# Reshaping an antibody Fv against a DUF7716 domain-containing protein

The starting design is an antibody Fv set against the N-terminal strand and helix of its target, a DUF7716 domain-containing protein. Every structure and binding outcome here is computed, not measured.

Target: MKTIKGFDGLLVIYKELEDAMGFFVDPDFKNEINCINDATYYLSETRDEDFDMEEMEDEYKTWLDYQTFRAIIDNKLEHHPNATRDELLEAVVYYLEEDDFLD

Starting design: VH: EVQLVQSGAEVKKPGSSVKVSCKASGYTFSNSAISWVRQAPGQGLEWMGEIVLVFETPYYAQKFQGRVTITADESTSTAYMELSSLRSEDTAVYYCAREGLLEDEDSLYWGQGTLVTVSS VL: NFMLTQPHSVSESPGKTVTISCTRSSGDISRHYSQWYQQRPGSAPTTVIYRYTERQSGVPDRFSGSIDSSSNSASLTISGLKTEDEADYYCQSYDSSEKIAVFGGGTKLTVL

Backbone model:
């Protein structure tokens, strides 16, 4: 398990790690831009970790799985290779709201 | 161990620019943000801006928007803050500070400070 | 934008406990990490507390951080006060939507 500071930390994980299981957040997390920017994220790296964290509902709330997060960022960068950090955040927020990719 | 070493003191004339450097060591440079904070004589700390190094994305306090430029050079692990159109009110000690983005790099570390004096 | 309000000064005797408050003017403090810094005269600031309650490496456990959602405030508590604790203390937090940081005005701690 890795503990990650904010959306910028998620982008560090995107650049450093090609595969993992899923992201979790604190139970009071909300899918809105200021919370996404500054939340603590927890990454399950193995199936056993992911299962254990899913069972710990008092400590962890499921957010995005790793491959979904990666796909959102990959899609945005494929269409706009010079996308800014804020444009990547917009793509994540769009996906959470629309269940679709923002090109 | 994390170290931030800043460039030396500078004396500048009004209307000129200053560029302060902050060389980082003891951690992976790209896994962090570098903030710039100033302190005028006898005053409190004032946040100027930061650069988030993973995408080299700068953010600026509204007060300094248009006058400050924050950059970084990953090959030398050095961040820079340039303040233009200097005024006497810009006389201050300028600090860089580093914040890690992963758990084992969470703590904030400070440079030693750089005195910039603006006088006619 | 928001403000962080600290008392201008506090004083207490050696061996006692002091609490320095930091009240956030808008936005929920529990959604924006708070930090505490110590600055002795003529020196750079050093980190005491980060992420609400975490002590920086090398900081004694008599320093503690907390938050109170009902008053929308963070607090730095120093127990067993020593004369070496005499310093300025700054709180800091974030405006997450604008990616900016804000410092409190600072609190001068005098140990008498």
């Amino acid at each position: 398990m890795k503990t990650i500071k904010g959306f910028d930390g998620l982008l560090v994980i995107y650049k450093e790690l090609e595969d993992a299981m899923g992201f979790f957040v604190d139970p009071d997390f909300k899918n809105e831009i200021n919370c996404i920017n500054d939340a603590t994220y927890y990454l399950s790296e193995t199936r056993d970790e992911d299962f254990d964290m899913e069972e710990m509902e008092d400590e962890y709330k499921t957010w995005l799985d790793y491959q979904t997060f990666r796909a959102i960022i990959d899609n945005k960068l494929e269409h706009h290779p010079n996308a800014t950090r804020d444009e990547l955040l917009e793509a994540v927020v769009y996906y959470l709201e629309e269940d679709d990719f923002l090109d | 161990e994390v170290q931030l070493v800043q460039s030396g003191a500078e004396v500048k004339k009004p209307g000129s620019s200053v560029k302060v450097s902050c060389k980082a060591s003891g951690y992976t440079f790209s896994n962090s943000a570098i903030s710039w904070v100033r302190q005028a004589p006898g005053q409190g700390l004032e946040w100027m801006g930061e650069i988030v190094l993973v995408f080299e994305t700068p953010y600026y306090a509204q007060k300094f928007q248009g006058r400050v430029t924050i950059t970084a050079d990953e090959s030398t692990s050095t961040a820079y803050m340039e303040l233009s159109s200097l005024r006497s009110e810009d006389t201050a000690v300028y600090y860089c500070a580093r914040e890690g983005l992963l758990e084992d790099e969470d703590s904030l570390y400070w440079g030693q400070g750089t005195l910039v004096t603006v006088s006619s | 934008n928001f403000m962080l309000t600290q008392p201008h000064s506090v004083s207490e005797s050696p061996g006692k406990t002091v609490t320095i408050s930091c009240t956030r003017s808008s936005g929920d403090i529990s959604r924006h990490y708070s930090q505490w810094y110590q600055q002795r005269p003529g020196s750079a600031p050093t980190t005491v507390i980060y992420r609400y309650t975490e002590r920086q490496s090398g900081v004694p456990d008599r320093f503690s951080g907390s938050i109170d959602s009902s008053s929308n405030s963070a607090s730095l508590t120093i127990s067993g006060l020593k004369t070496e604790d005499e310093a300025d203390y700054y709180c800091q937090s974030y405006d997450s939507s604008e990616k900016i940081a804000v410092f409190g005005g600072g609190t001068k701690l005098t140990v008498l």

Numbering runs sequentially along each chain. Binder residues carry VH or VL, and residues without a chain label belong to the target.

CDR-H3 follows the target strand, with backbone hydrogen bonds from VH L101 to K5 and from VH E103 to T3. VH E99 forms a salt bridge with K5, and VH L102 rests against I4, V12 and I13. From CDR-H2, VH V54 and VH F55 together cover L11, V12, K15 and L88. The light chain meets N37, D38 and T40, and VL K99 pairs with D8.

## 1. VH V52K and VH E103L

VH V52 rests on D8, while VH E103 hydrogen-bonds to T3. Against the target, this variant is predicted to perform far worse than the starting design. No reliable pose emerges, so contacts cannot tell us which mutation is responsible.

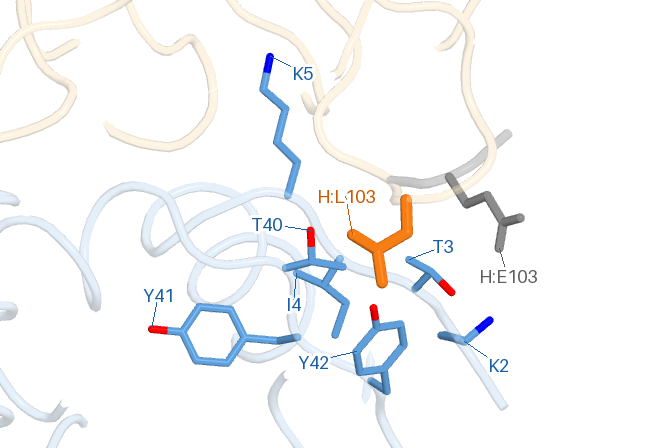
VH E103L overlaid on the earlier pose near target T3, K5 and T40, with the old side chain gray, the new one orange and target residues blue. These views use one predicted model apiece and draw its polar contacts as dashes; the description keeps to bonds found in a majority of the models.

## 2. VH V52N and VL S96F

VH V52 touches D8, and VL S96 in CDR-L3 hydrogen-bonds to D38. Upon mutation, the complex is expected to form far less readily. Its geometry is uncertain, though lost hydrophobic packing in VH or added bulk beside D38 could contribute.

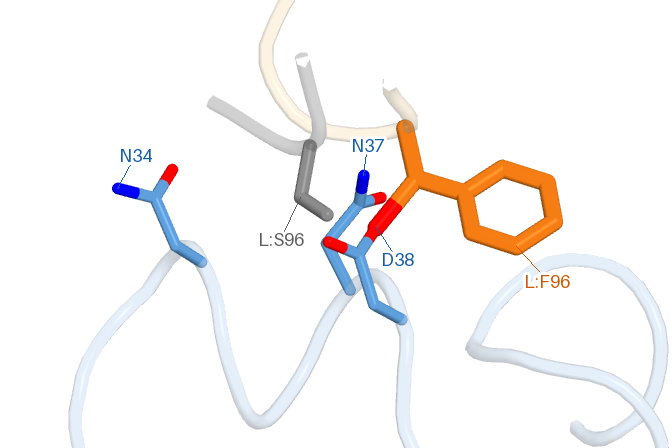
VL S96F beside target N34, N37 and D38.

## 3. VH Y59V and VL R51L

VH Y59 hydrogen-bonds to R85, and VL R51 in CDR-L2 grazes T3 and T40. With both mutations introduced, predicted affinity holds steady, and neither is kept. The valine loses R85, the leucine leans on K5, and the bridge from VL K99 to D8 disappears. The new packing may offset those losses.

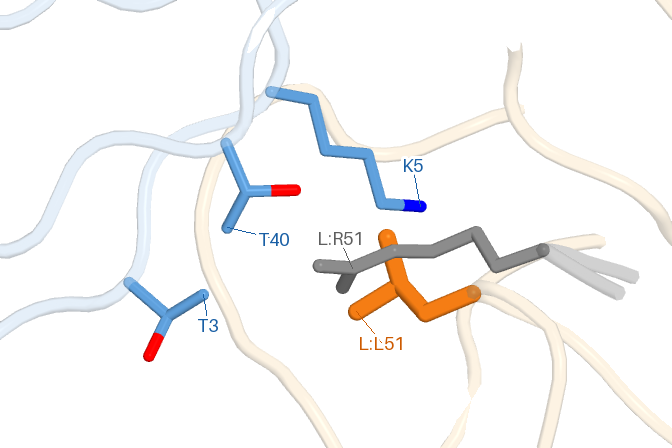
VL R51L near target T3, K5 and T40.

## 4. VH F55E and VL K99S

VH F55 covers L11, K15 and L88, while VL K99 pairs with D8 and touches N37. This form is predicted to perform far worse than the working design, which is still the original. It cannot be placed with confidence. Putting a carboxylate against two leucines while removing a salt bridge is plausibly costly.

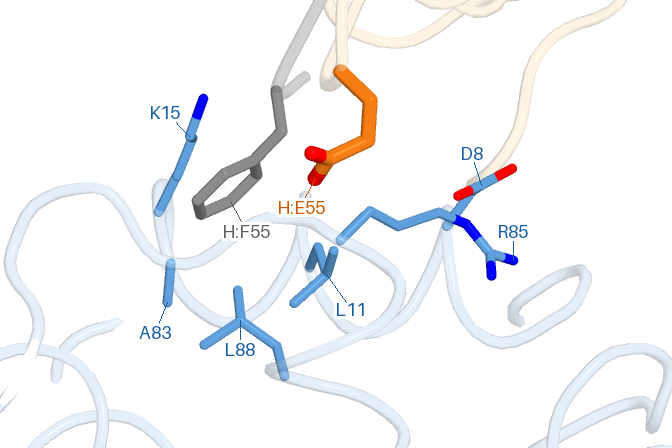
VH F55E among target L11, K15, R85 and L88.

## 5. VH S30Y and VH V52F

VH S30 in CDR-H1 only brushes V12, and VH V52 sits against D8. Upon mutation, the modelled complex forms more readily, and this becomes the working design.

The tyrosine lies against E16 and hydrogen-bonds to it, as VH N31 gives up its own bond there. The phenylalanine retains D8. Meanwhile VH L101 reaches G9, and VH E105 gains a backbone hydrogen bond to K5. The larger rings probably cover the helix more fully, though their contributions cannot be separated.

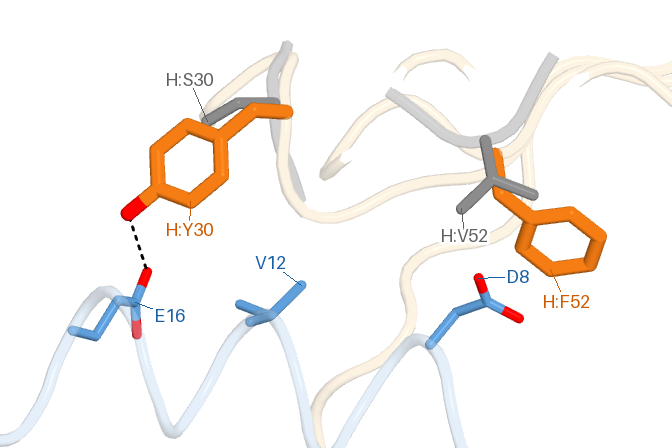
VH S30Y and VH V52F with target D8, V12 and E16.

## 6. VH F55P and VH E103D

VH F55 now touches L11, K15, R85 and L88, and VH E103 pairs its backbone with that of T3. With these mutations introduced, predicted affinity rises, and both are carried forward.

The proline touches only R85, and the aspartate preserves the T3 pairing. VH Y30 gains K15, while VH N31 loses V12 and VH E105 its bond to K5. These contacts do not readily explain the gain. Proline may stiffen CDR-H2 in a useful shape.

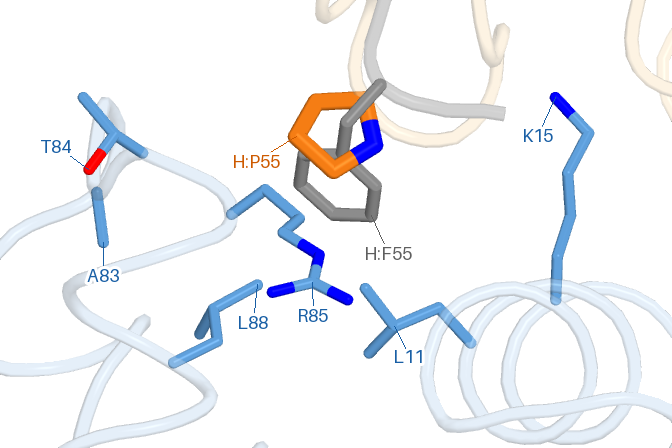
VH F55P near target L11, K15, R85 and L88.

## 7. VH E99Q and VL Y33H

VH E99 forms a salt bridge with K5, and VL Y33 in CDR-L1 hydrogen-bonds to T40. The variant is predicted to perform on a par with the working design and is set aside. The glutamine has no stable contact and the histidine merely skims D38, suggesting that neither original interaction is essential.

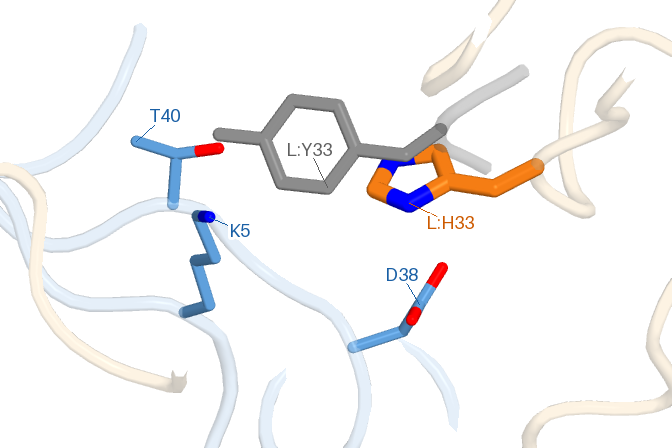
VL Y33H with target K5, D38 and T40.

## 8. VH P55F and VH G100Q

VH P55 rests on R85, and VH G100 in CDR-H3 lies just within reach of K5. Upon mutation, the complex is predicted to form far less readily.

The phenylalanine recovers L11, K15 and L88, while the glutamine finds no lasting partner. Since earlier designs accommodate this phenylalanine, suspicion falls on losing the glycine, whose backbone freedom may help the loop follow the strand. Removing the proline could also contribute.

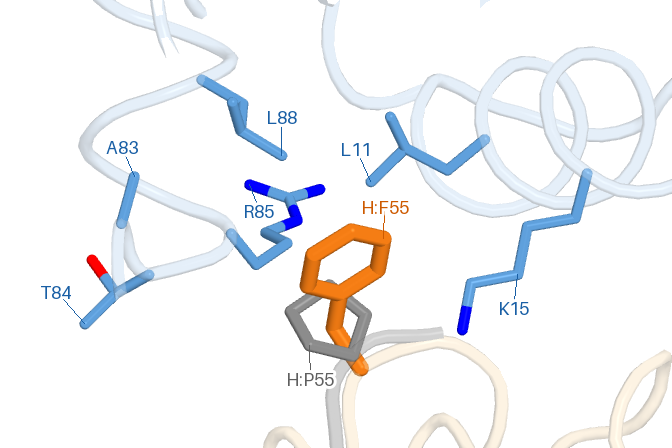
VH P55F near target L11, K15, R85 and L88.

## 9. VH G100N and VH L101P

VH G100 grazes K5, while VH L101 bonds to the K5 backbone and covers D8 and G9. With both replaced, computed affinity falls sharply, and no dependable pose remains. Proline lacks an amide hydrogen and restricts the backbone, so it could break the strand pairing. The glycine is again lost as well.

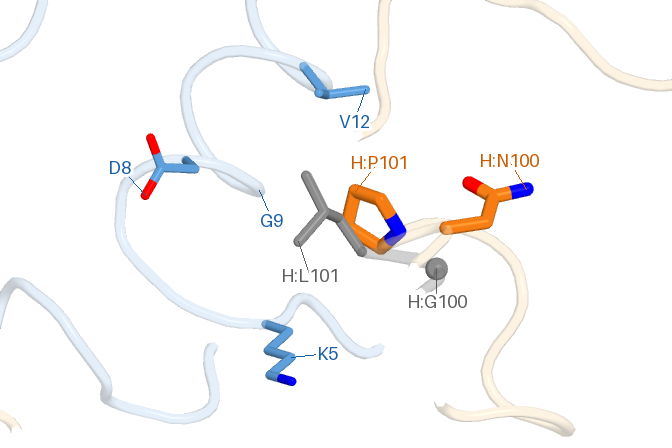
VH G100N and VH L101P overlaid on the earlier pose, beside target K5, D8, G9 and V12.

## 10. VH Y30F and VL Y94N

VH Y30 spans V12, K15 and E16, and VL Y94 in CDR-L3 hydrogen-bonds to K5. This form is expected to match the working design, which stays unchanged. The phenylalanine keeps V12 and K15, the asparagine disengages, and VL S96 loses D38. A new salt bridge from framework residue VH E74 to K15 may compensate.

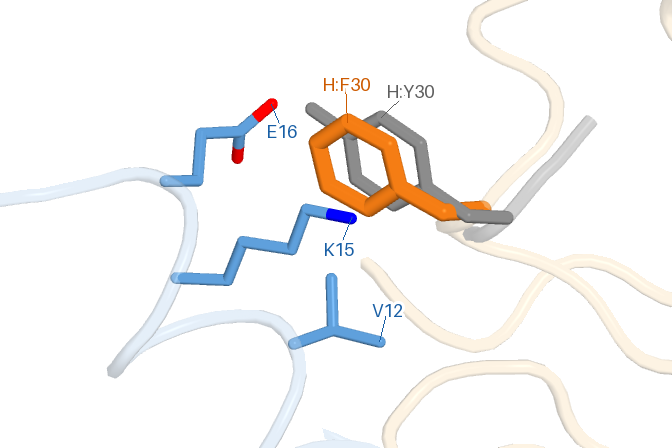
VH Y30F against target V12, K15 and E16.

## 11. VL H32Y and VL S96K

VL H32 brushes D38, while VL S96 hydrogen-bonds to it and touches N34. Upon mutation, the modelled complex forms about as readily, and neither change is kept. The tyrosine makes no steady contact, and the lysine scarcely reaches D38 despite its complementary charge. VH E74 again pairs with K15, perhaps balancing the lost hydrogen bond.

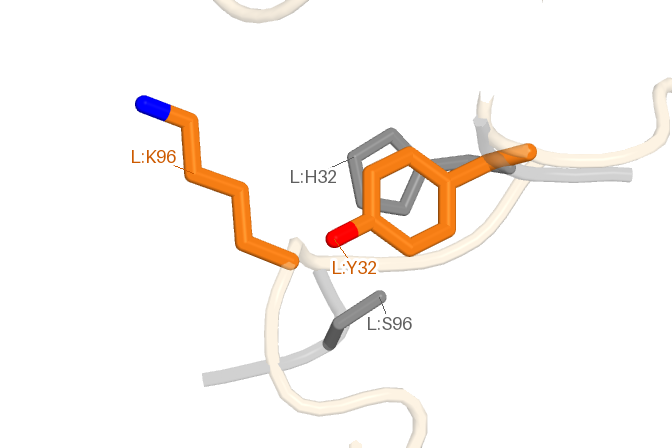
VL H32Y and VL S96K, with the old binder overlaid on the new pose.

## 12. VH L102Y and VL K99N

VH L102 sits on I4, V12 and I13. VL K99 bridges to D8 and D38 but lies near the like-charged R85. With these mutations introduced, predicted affinity is about unchanged, so the working design stands.

The tyrosine keeps the hydrophobic contacts, reaches K2 and hydrogen-bonds to E16, and VH D103 gains a salt bridge with K2. The asparagine gives up both of the lysine's bridges, so gains and losses may cancel.

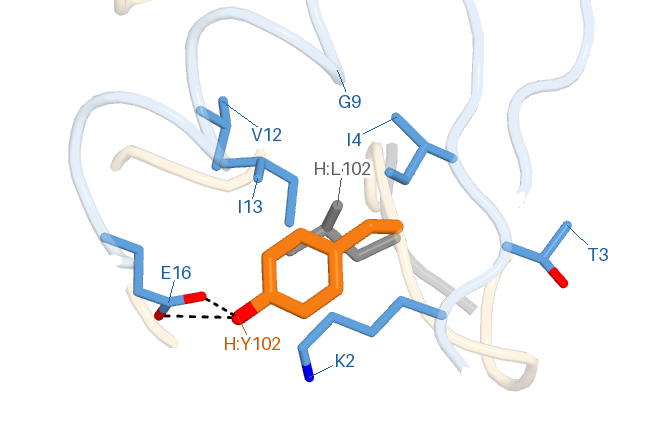
VH L102Y among target K2, I4, V12, I13 and E16.

## 13. VL Y33H and VL Y94D

VL Y33 lies against T40 and VL Y94 against K5, each making a hydrogen bond. Against the target, this variant is predicted to perform better, and it becomes the working design.

The histidine hardly reaches T40, the aspartate has no steady contact, and VH E74 pairs with K15. That bridge also appears in variants 10 and 11 without a net gain, so contacts alone do not explain the result. Negative charge near K5 might help. VL Y33H brings no gain in variant 7, which hints at the aspartate without isolating it.

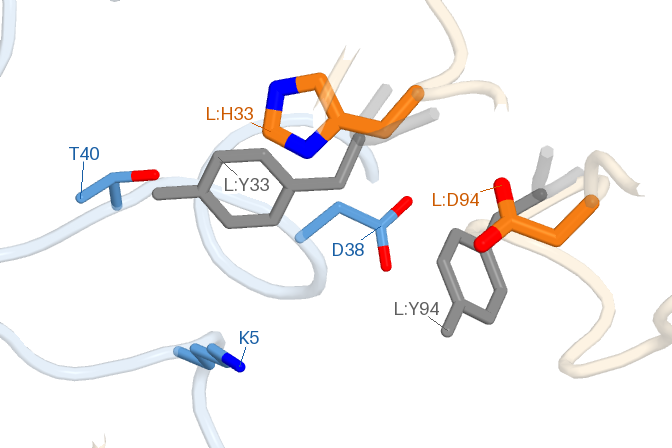
VL Y33H and VL Y94D near target K5, D38 and T40.

## 14. VH Y30T and VH N31F

VH Y30 covers V12 and K15, while VH N31 only skims V12. Upon mutation, the complex is expected to form less readily. The phenylalanine reaches V12 and E16, but the threonine, VH V54 and VH E74 all end up without K15. Shifting the ring by one position seems to cost more at K15 than it earns nearby.

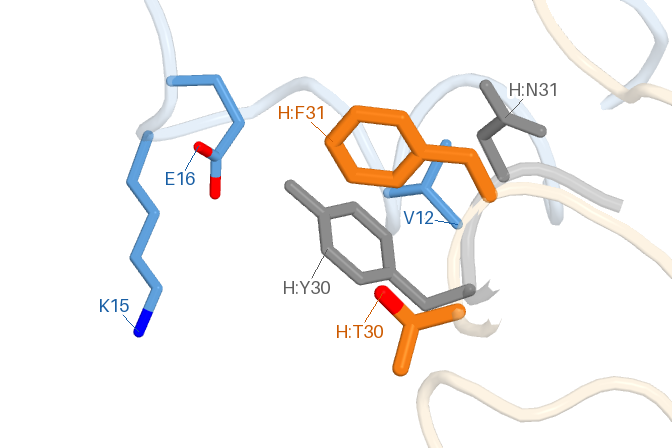
VH Y30T and VH N31F along target V12, K15 and E16.

## 15. VH Y30F and VH E99D

VH Y30 lies on V12 and K15, and VH E99 now only grazes K5. With both mutations introduced, modelled affinity falls. Yet the phenylalanine keeps both contacts and the aspartate forms a salt bridge with K5, leaving the loss unexplained. Variant 10 tolerates VH Y30F, so the shorter acid may be responsible, though the backgrounds differ.

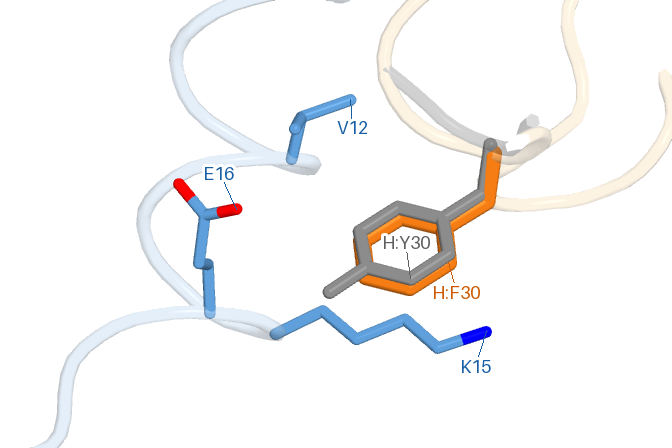
VH Y30F beside target V12, K15 and E16.

## 16. VH F52W and VH D104E

VH F52 rests on D8, and VH D104 in CDR-H3 has no stable target contact. This form is predicted to perform far worse than the working design. The tryptophan keeps D8, the glutamate brushes M1 and T3, and VH L101 loses G9. The larger ring may displace CDR-H3, but such small changes hardly account for so large a drop.

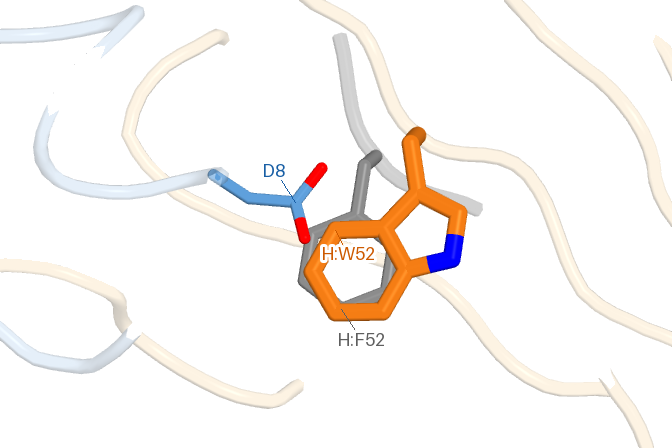
VH F52W against target D8.

## The final design and what the target wants

The best design is variant 13, predicted to bind far better than the start. It carries VH S30Y, VH V52F, VH F55P, VH E103D, VL Y33H and VL Y94D.

Final design: VH: EVQLVQSGAEVKKPGSSVKVSCKASGYTFYNSAISWVRQAPGQGLEWMGEIFLVPETPYYAQKFQGRVTITADESTSTAYMELSSLRSEDTAVYYCAREGLLDDEDSLYWGQGTLVTVSS VL: NFMLTQPHSVSESPGKTVTISCTRSSGDISRHHSQWYQQRPGSAPTTVIYRYTERQSGVPDRFSGSIDSSSNSASLTISGLKTEDEADYYCQSDDSSEKIAVFGGGTKLTVL

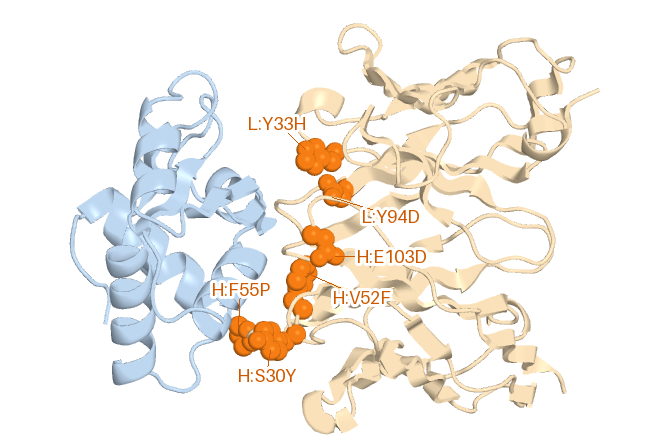
The final complex, with the target pale blue, the binder pale orange and side chains that differ from the start as orange spheres.

The predictions favor a CDR-H3 that holds K5 through backbone hydrogen bonds, with glycine at VH 100 and leucine at VH 101. VH 102 should cover I4, V12 and I13 with leucine or possibly tyrosine. Along the helix, they favor tyrosine at VH 30, phenylalanine at VH 52 and valine at VH 54, with VH E74 opposite K15 and proline at VH 55 against R85.

The light chain appears more tolerant. VL S96 and VL S97 meet N34, N37 and D38, and VL K99 pairs with D8. Histidine at VL 33 together with aspartate at VL 94 is preferred to the two tyrosines, despite making less contact.

Because mutations come in pairs, the cautions are provisional. The predictions argue against lysine, asparagine or tryptophan at VH 52, glutamate at VH 55, moving the ring from VH 30 to VH 31, replacing VH G100, and proline at VH 101.